Biochemist: The target is an SH3 domain-containing protein from Vagococcus lutrae: MPSKPETSKPQPAPSGWYAEKARFKSNQGNEPIMILDRVPNGKIIGKIYPGDKVKYDAVKHEDGYVWIRQTRSKGYGDIAIGKDNGVKRTESWGPCY

The starting binder is an antibody Fv: VH: EVQLVESGGGLVQPGGSLRLSCAASGFTFTKYFMHWVRQAPGKGLEWVGALEPDGDTYYNSNLKSRFTISRDTSKNTVYLQMNSLRAEDTAVYYCARSGYLPDPRLLIYWGQGTLVTVSS VL: DIQMTQSPSSLSASVGDRVTITCRASESIYNYLSWYQQKPGKAPKLLIYNADSLQSGVPSRFSGSGSGTDFTLTISSLQPEDFATYYCKQDYSRARTFGQGTKVEIK

Folding the sequences together gives this model.
Amino acid sequence: MPSKPETSKPQPAPSGWYAEKARFKSNQGNEPIMILDRVPNGKIIGKIYPGDKVKYDAVKHEDGYVWIRQTRSKGYGDIAIGKDNGVKRTESWGPCY
Amino acid sequence: EVQLVESGGGLVQPGGSLRLSCAASGFTFTKYFMHWVRQAPGKGLEWVGALEPDGDTYYNSNLKSRFTISRDTSKNTVYLQMNSLRAEDTAVYYCARSGYLPDPRLLIYWGQGTLVTVSS
Amino acid sequence: DIQMTQSPSSLSASVGDRVTITCRASESIYNYLSWYQQKPGKAPKLLIYNADSLQSGVPSRFSGSGSGTDFTLTISSLQPEDFATYYCKQDYSRARTFGQGTKVEIK
């Protein structure tokens, strides 16, 4: 999971995309997670299945989800990897490493 | 406002076919997983199958030989085609929508259901 | 497919009682379990997801617990509007399965 600062004080999730290079491995049961060409209103361009691993280079908190971004030769692949409440992460759909 | 309205239920003889419709409004359903769930009178809930946002489908293994889910994106409508109907297919059929497309597991919005009766 | 077994099939209780319903999966589903409430003539309503997370708008007297194969729904103080049938559903396998239901009746 991409790290998000936790504090004793409520803080909103960071806006915009911030850099983080890591891998995500999905373990969300047997459900696929859709890949969007951009968050939030992009088109579905693929999907990942449980156990699939993806490399990413950026993270965004938007619409109650944690999104990772995979830069591609033409554009991006954006994948939700969990939920947050605008302050802290509330659900993880797989490890980040 | 999210609304799901099932239709097409009715009386059909064993061996017959029937197509149910689920008309969706208040959202673009191609961004959500759509499910069919049925309930025989006085019995529990049974998941029938689902339609993924990208158009792929998957089914209850006991029903997949006879039941097909499809969609018409221009009408914002999901269909359940039921063939070779049997008395045990008598049920109220519900259409349900998951959360936003990254969260497909939960059945949050449900229609009112449509009754299918398979009887001679 | 993953079998979901609920206990009891029915129970009678009074307003104010603590009610506990259990659900057992035939194999580990981790925490991928949801609970639904259904009243006669109505569609089911989601109460709990991920075993212990309360859906928006659901009263705090409802709670869930468990992981792996054994799960529990608890109503801490039964209210008149809680008389209904409750279903668990496993959310781990794409081939969704519900428990057979637990009917909670007024004593």

Where do they meet?

Structural biologist: The site spans target loop N27 to P32, strand residues including M34, L36, K47, Y65, W67 and E91, and loops around G42 and W93. I label antibody residues heavy or light, numbered sequentially along each chain; unlabelled residues are the target's. All structures and outcomes here come from computational prediction, with no assay behind them.

Biochemist: What does heavy R105T do?

Structural biologist: It ranks lower than the start. The CDR-H3 arginine lies against Q28 and forms a salt bridge with E91. Threonine is short and neutral, so it probably replaces neither contact, though its placement is uncertain.

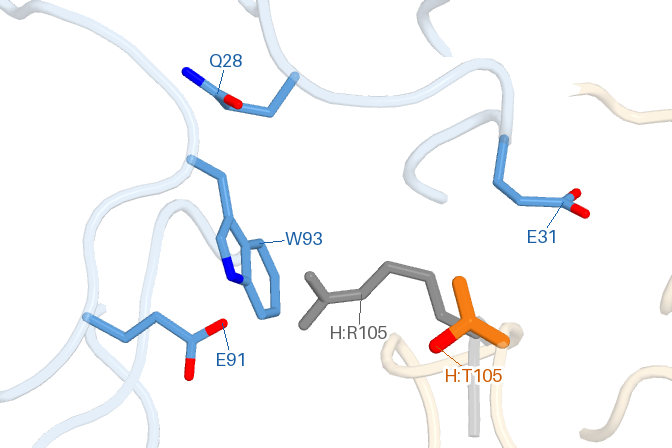
Heavy R105T near target Q28, E31, E91 and W93, with the old side chain gray, the new one orange and target residues blue. Throughout, dashed lines are the polar contacts of just the one model drawn; the text goes by what most predictions agree on, which may be fewer bonds.

Biochemist: And heavy F33E, in CDR-H1?

Structural biologist: That is predicted to impair binding severely. Phenylalanine rests against P32 and M34, and the glutamate variant has no reliable pose. A charge is probably a poor match for that nonpolar patch.

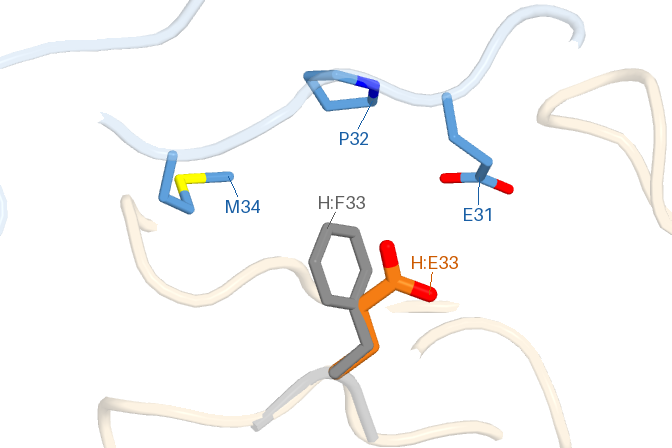
Heavy F33E laid onto the earlier pose, beside target E31, P32 and M34.

Biochemist: What about heavy F33Y/P53N?

Structural biologist: This candidate ranks far lower. Both original residues touch M34, and the CDR-H2 proline also meets I44. Adding a hydroxyl and an amide may spoil this hydrophobic fit, but the new geometry is uncertain and neither mutation can be blamed alone.

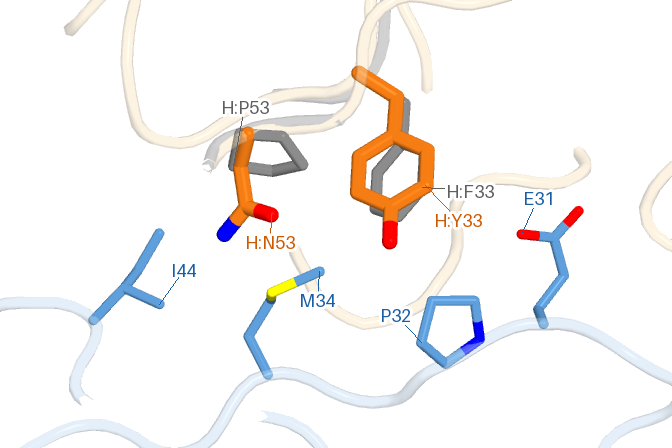
Heavy F33Y/P53N laid onto the earlier pose, with target E31, P32, M34 and I44.

Biochemist: How does heavy Y100W fare?

Structural biologist: It is predicted to be tolerated, ranking about level, so the start remains the running best. This CDR-H3 tyrosine contacts W67 and hydrogen bonds to the P40 backbone. Tryptophan gives up that bond but lies against P40, Y65 and W67, plausibly an even trade.

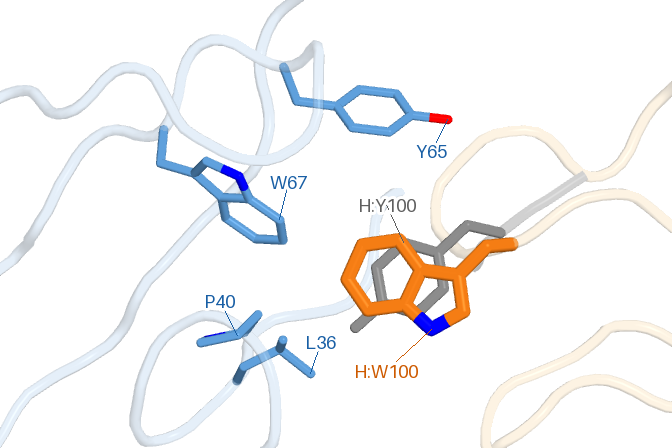
Heavy Y100W among target L36, P40, Y65 and W67.

Biochemist: What happens with light R94K, in CDR-L3?

Structural biologist: Binding is predicted to weaken greatly. Arginine lies along N30 and P32, whereas the lysine variant cannot be placed with confidence. The charge is unchanged, which suggests that arginine's reach or flat guanidinium group matters.

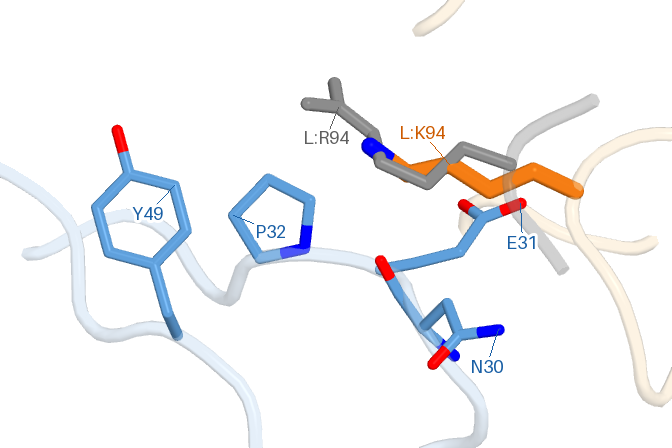
Light R94K with target N30, E31, P32 and Y49.

Biochemist: And heavy D103K with light R94N?

Structural biologist: The pair is predicted to be highly damaging. Heavy D103 forms a salt bridge with K83 and touches W93, so lysine could bring repulsion, while asparagine shortens the light side chain that meets N30 and P32. No dependable pose emerges, and either could be responsible.

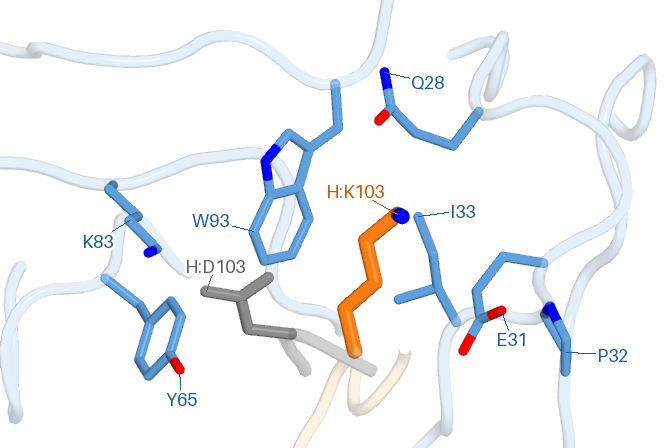
Heavy D103K with nearby target residues, including E31, K83 and W93.

Biochemist: What of heavy P104E?

Structural biologist: It ranks far below the running best. This CDR-H3 proline sits against E31. Glutamate might repel that acid and loosen the loop, although the variant's pose is too uncertain to tell.

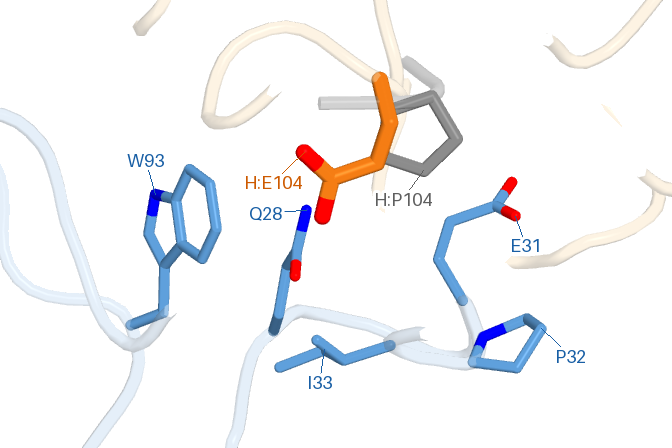
Heavy P104E laid onto the earlier pose, near target Q28, E31, P32, I33 and W93.

Biochemist: How about light Y30K, in CDR-L1?

Structural biologist: It is predicted to improve binding and becomes the running best. Tyrosine has no consistent target contact, and lysine only grazes N27. Heavy K31 gains a hydrogen bond to the N41 backbone, but heavy L101 loses contact with M34, and light Y32 with N27 and G29. These shifts don't clearly explain the gain.

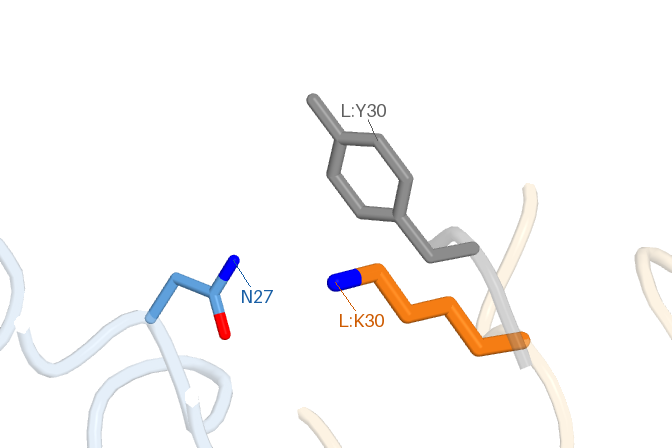
Light Y30K beside target N27.

Biochemist: On that background, what does heavy K31Y with light N31K do?

Structural biologist: The candidate ranks higher, and both mutations carry forward. In CDR-H1, lysine hydrogen bonds to the N41 backbone; tyrosine bonds to the backbones of both N41 and G42 and rests against N41. Heavy D54 and heavy L101 also pick up M34. Light position 31 makes no lasting contact either way, so the tyrosine is the likelier contributor, though it isn't isolated.

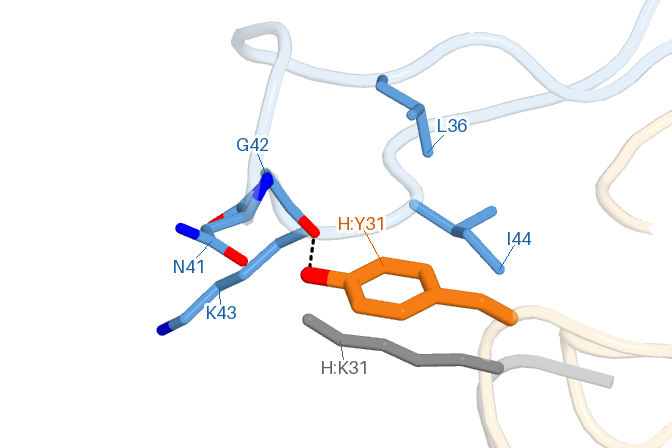
Heavy K31Y with target L36, N41, G42, K43 and I44.

Biochemist: And heavy Y31W?

Structural biologist: That is predicted to weaken binding, so tyrosine stays. Tryptophan touches G42 but makes neither backbone hydrogen bond, and CDR-H2 loses some packing against M34 and K47. I infer that this target loop suits tyrosine's hydroxyl better than extra aromatic bulk.

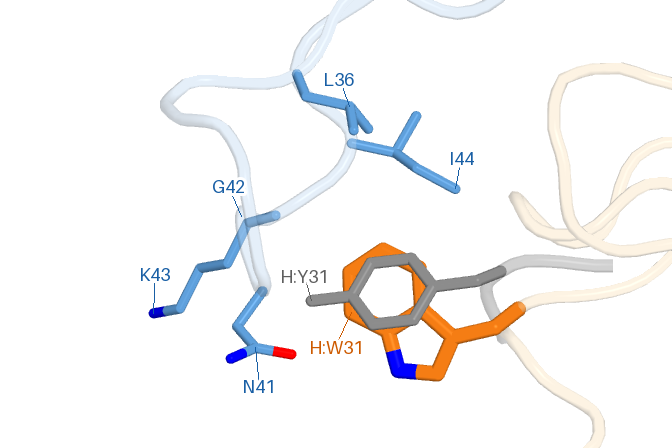
Heavy Y31W beside target L36 and N41 to I44.

Biochemist: What about heavy P102M with light D91V?

Structural biologist: Together they are predicted to strengthen binding, giving a new running best. The CDR-H3 proline contacts Y65, A80 and W93, with a backbone hydrogen bond to Q28. Methionine instead lies against I33 and W93, where a flexible hydrophobic chain may fit better. Light position 91 goes from no stable contact to brushing E31, and removing its negative charge near that acid could also help. Their contributions can't be separated.

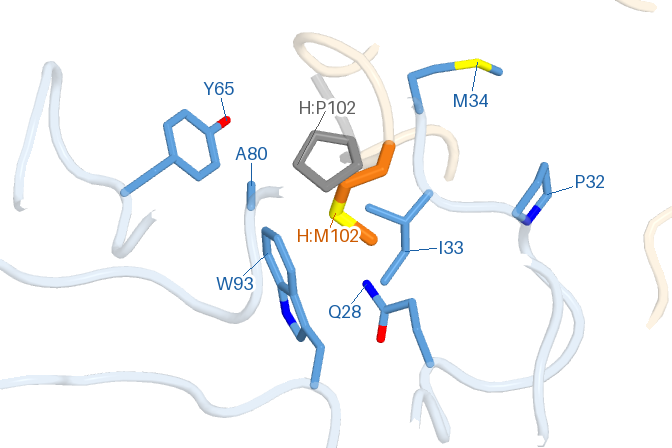
Heavy P102M among target residues including Q28, I33, Y65, A80 and W93.

Biochemist: How does heavy D56W/D103Y compare?

Structural biologist: It ranks much lower. The aspartates form salt bridges with K47 and K83, respectively, and the variant has no trustworthy pose. Lost charge pairing or added bulk at either position could account for it.

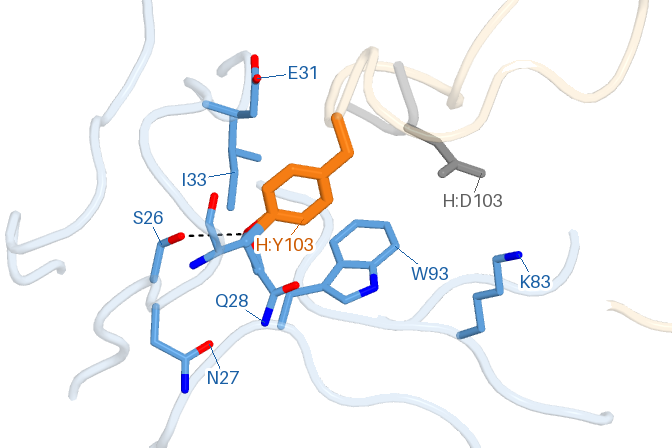
Heavy D103Y with target residues including Q28, E31, K83 and W93.

Biochemist: And light Y92W?

Structural biologist: Predicted binding is essentially unchanged, and tyrosine is retained. Both residues hydrogen bond to N30 through their own backbone, which may explain the tolerance. Tryptophan adds packing against G29 and N30 without evident benefit.

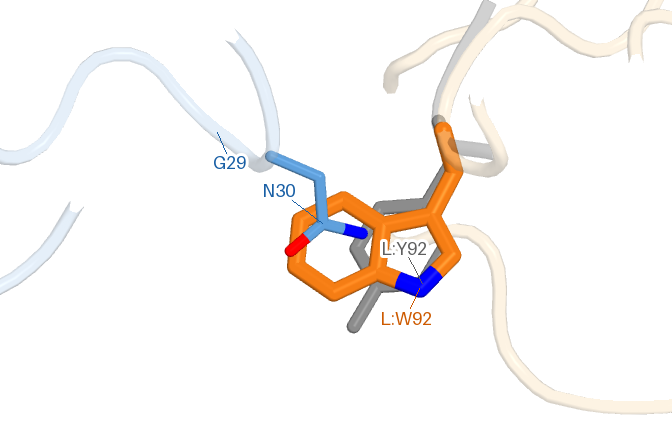
Light Y92W beside target G29 and N30.

Biochemist: What does light R94T do?

Structural biologist: It is predicted to be very damaging. In the running best, this arginine forms a salt bridge with E31 and touches P32. The threonine variant's placement is unresolved, but taken with the lysine result, it suggests a need for arginine's shape as well as its charge.

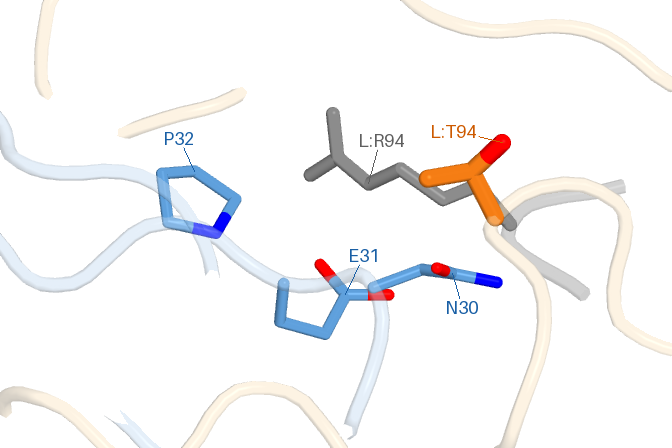
Light R94T with target N30, E31 and P32.

Biochemist: What about heavy D103R?

Structural biologist: This mutation is predicted to impair binding. The salt bridge to K83 gives way to two positive charges close together. Arginine does pair with E91 and touch W93, but light R94 loses its hold on E31 and P32. Those costs apparently outweigh the new contacts.

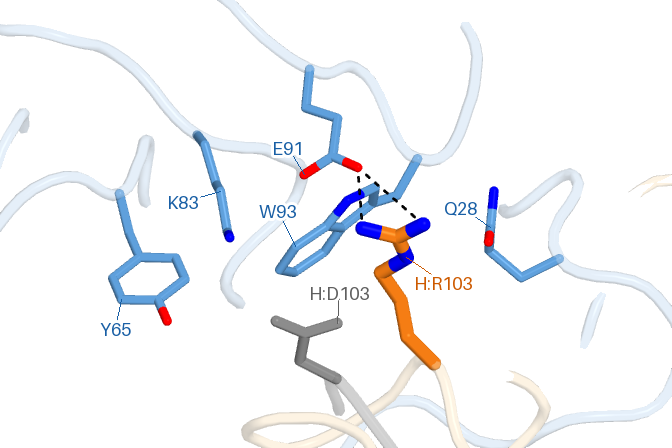
Heavy D103R near target Q28, Y65, K83, E91 and W93.

Biochemist: And heavy R105K with light Y32I?

Structural biologist: The candidate ranks lower. Heavy R105 now hydrogen bonds to Q28 and touches E31; lysine exchanges those for a salt bridge with E91. Light Y32 lies against G29 and bonds to its backbone, while isoleucine, lacking a hydroxyl, only skims it. Light R94 again loses E31 and P32. Either mutation could drive the decline.

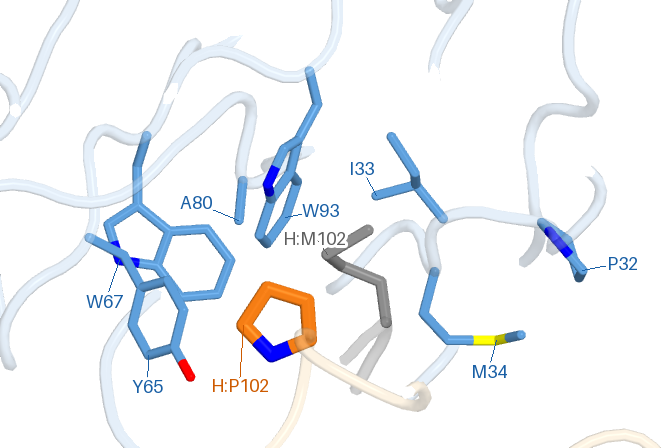
Heavy M102P with target P32, I33, M34, Y65, W67, A80 and W93.

Biochemist: How does heavy E52D/M102P fare?

Structural biologist: It is predicted to weaken binding sharply. Heavy E52 touches M34 and pairs with K47, and the shorter aspartate may not reach. Restoring proline also removes the methionine that meets I33 and W93. With no reliable pose, neither can be singled out.

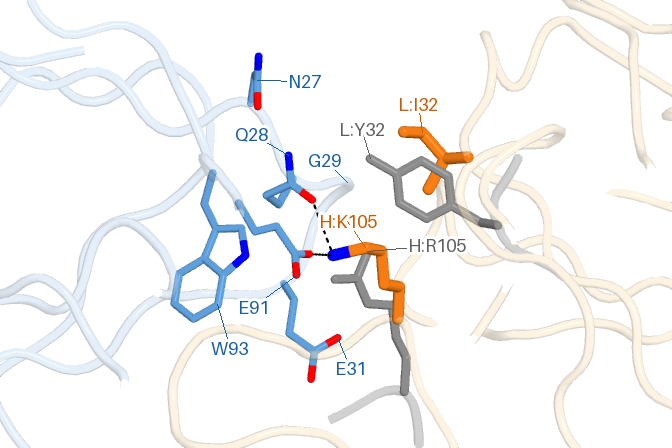
Heavy R105K and light Y32I with target N27, Q28, G29, E31, E91 and W93.

Biochemist: What about heavy L106G with light S93N/A95P?

Structural biologist: The combination is predicted to be advantageous, and all three carry forward. Light N93 hydrogen bonds to N30, where serine has no persistent contact. The other two positions stay off the target, though glycine and proline could reshape their loops. Heavy L101 gains a backbone-to-backbone hydrogen bond with M34 and heavy Y31 reaches L36, while heavy D103 loses its K83 salt bridge. No single mutation can take the credit.

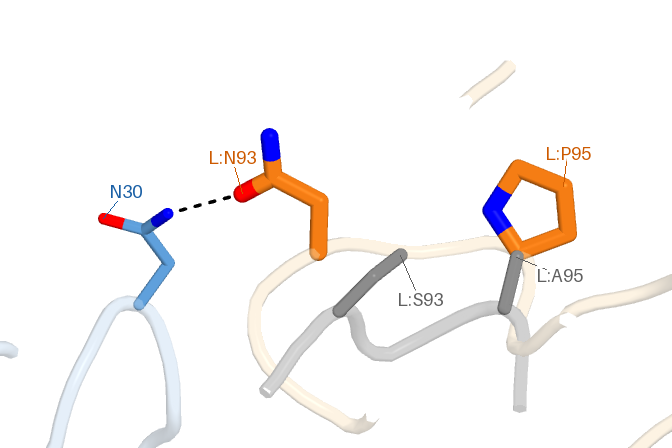
Light S93N/A95P beside target N30.

Biochemist: Which design is best overall?

Structural biologist: That one, which ranks far higher than the start and has a confidently predicted interface. It carries heavy K31Y/P102M/L106G and light Y30K/N31K/D91V/S93N/A95P: VH: EVQLVESGGGLVQPGGSLRLSCAASGFTFTYYFMHWVRQAPGKGLEWVGALEPDGDTYYNSNLKSRFTISRDTSKNTVYLQMNSLRAEDTAVYYCARSGYLMDPRGLIYWGQGTLVTVSS VL: DIQMTQSPSSLSASVGDRVTITCRASESIKKYLSWYQQKPGKAPKLLIYNADSLQSGVPSRFSGSGSGTDFTLTISSLQPEDFATYYCKQVYNRPRTFGQGTKVEIK

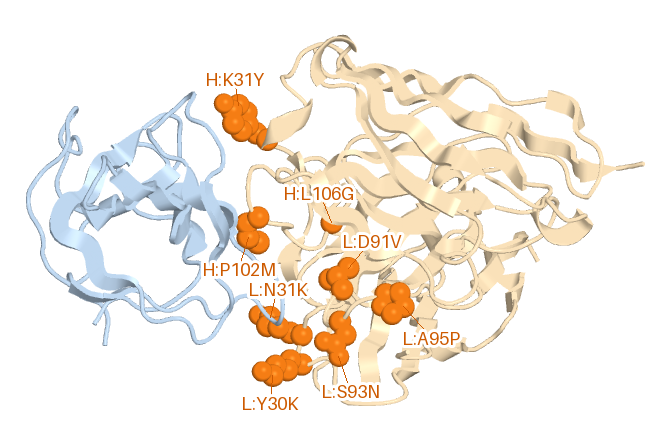
The whole final complex, with the target pale blue, the binder pale orange and side chains that differ from the start as orange spheres.

Biochemist: So what does this target want from a binder?

Structural biologist: The predictions favor a hydrophobic center: heavy F33, P53 and L101 against target M34, methionine at heavy 102 against I33 and W93, and tyrosine or tryptophan at heavy 100 beside W67. Around it, they favor complementary charges, with heavy E52, D54 and D56 facing target K47, and light R94 and R96 facing target E31. Hydrogen bonds hold the target's loops: tyrosines at heavy 31 and light 32 reach backbone atoms, heavy R105 meets Q28, and light N93 meets N30. Several of these preferences rest only on modelled contacts or combined mutations.

They disfavor acids at heavy 33 or 104, tryptophan at heavy 31, arginine at heavy 103 and threonine at heavy 105. They also argue strongly for keeping light R94, where even lysine is predicted to be a poor substitute.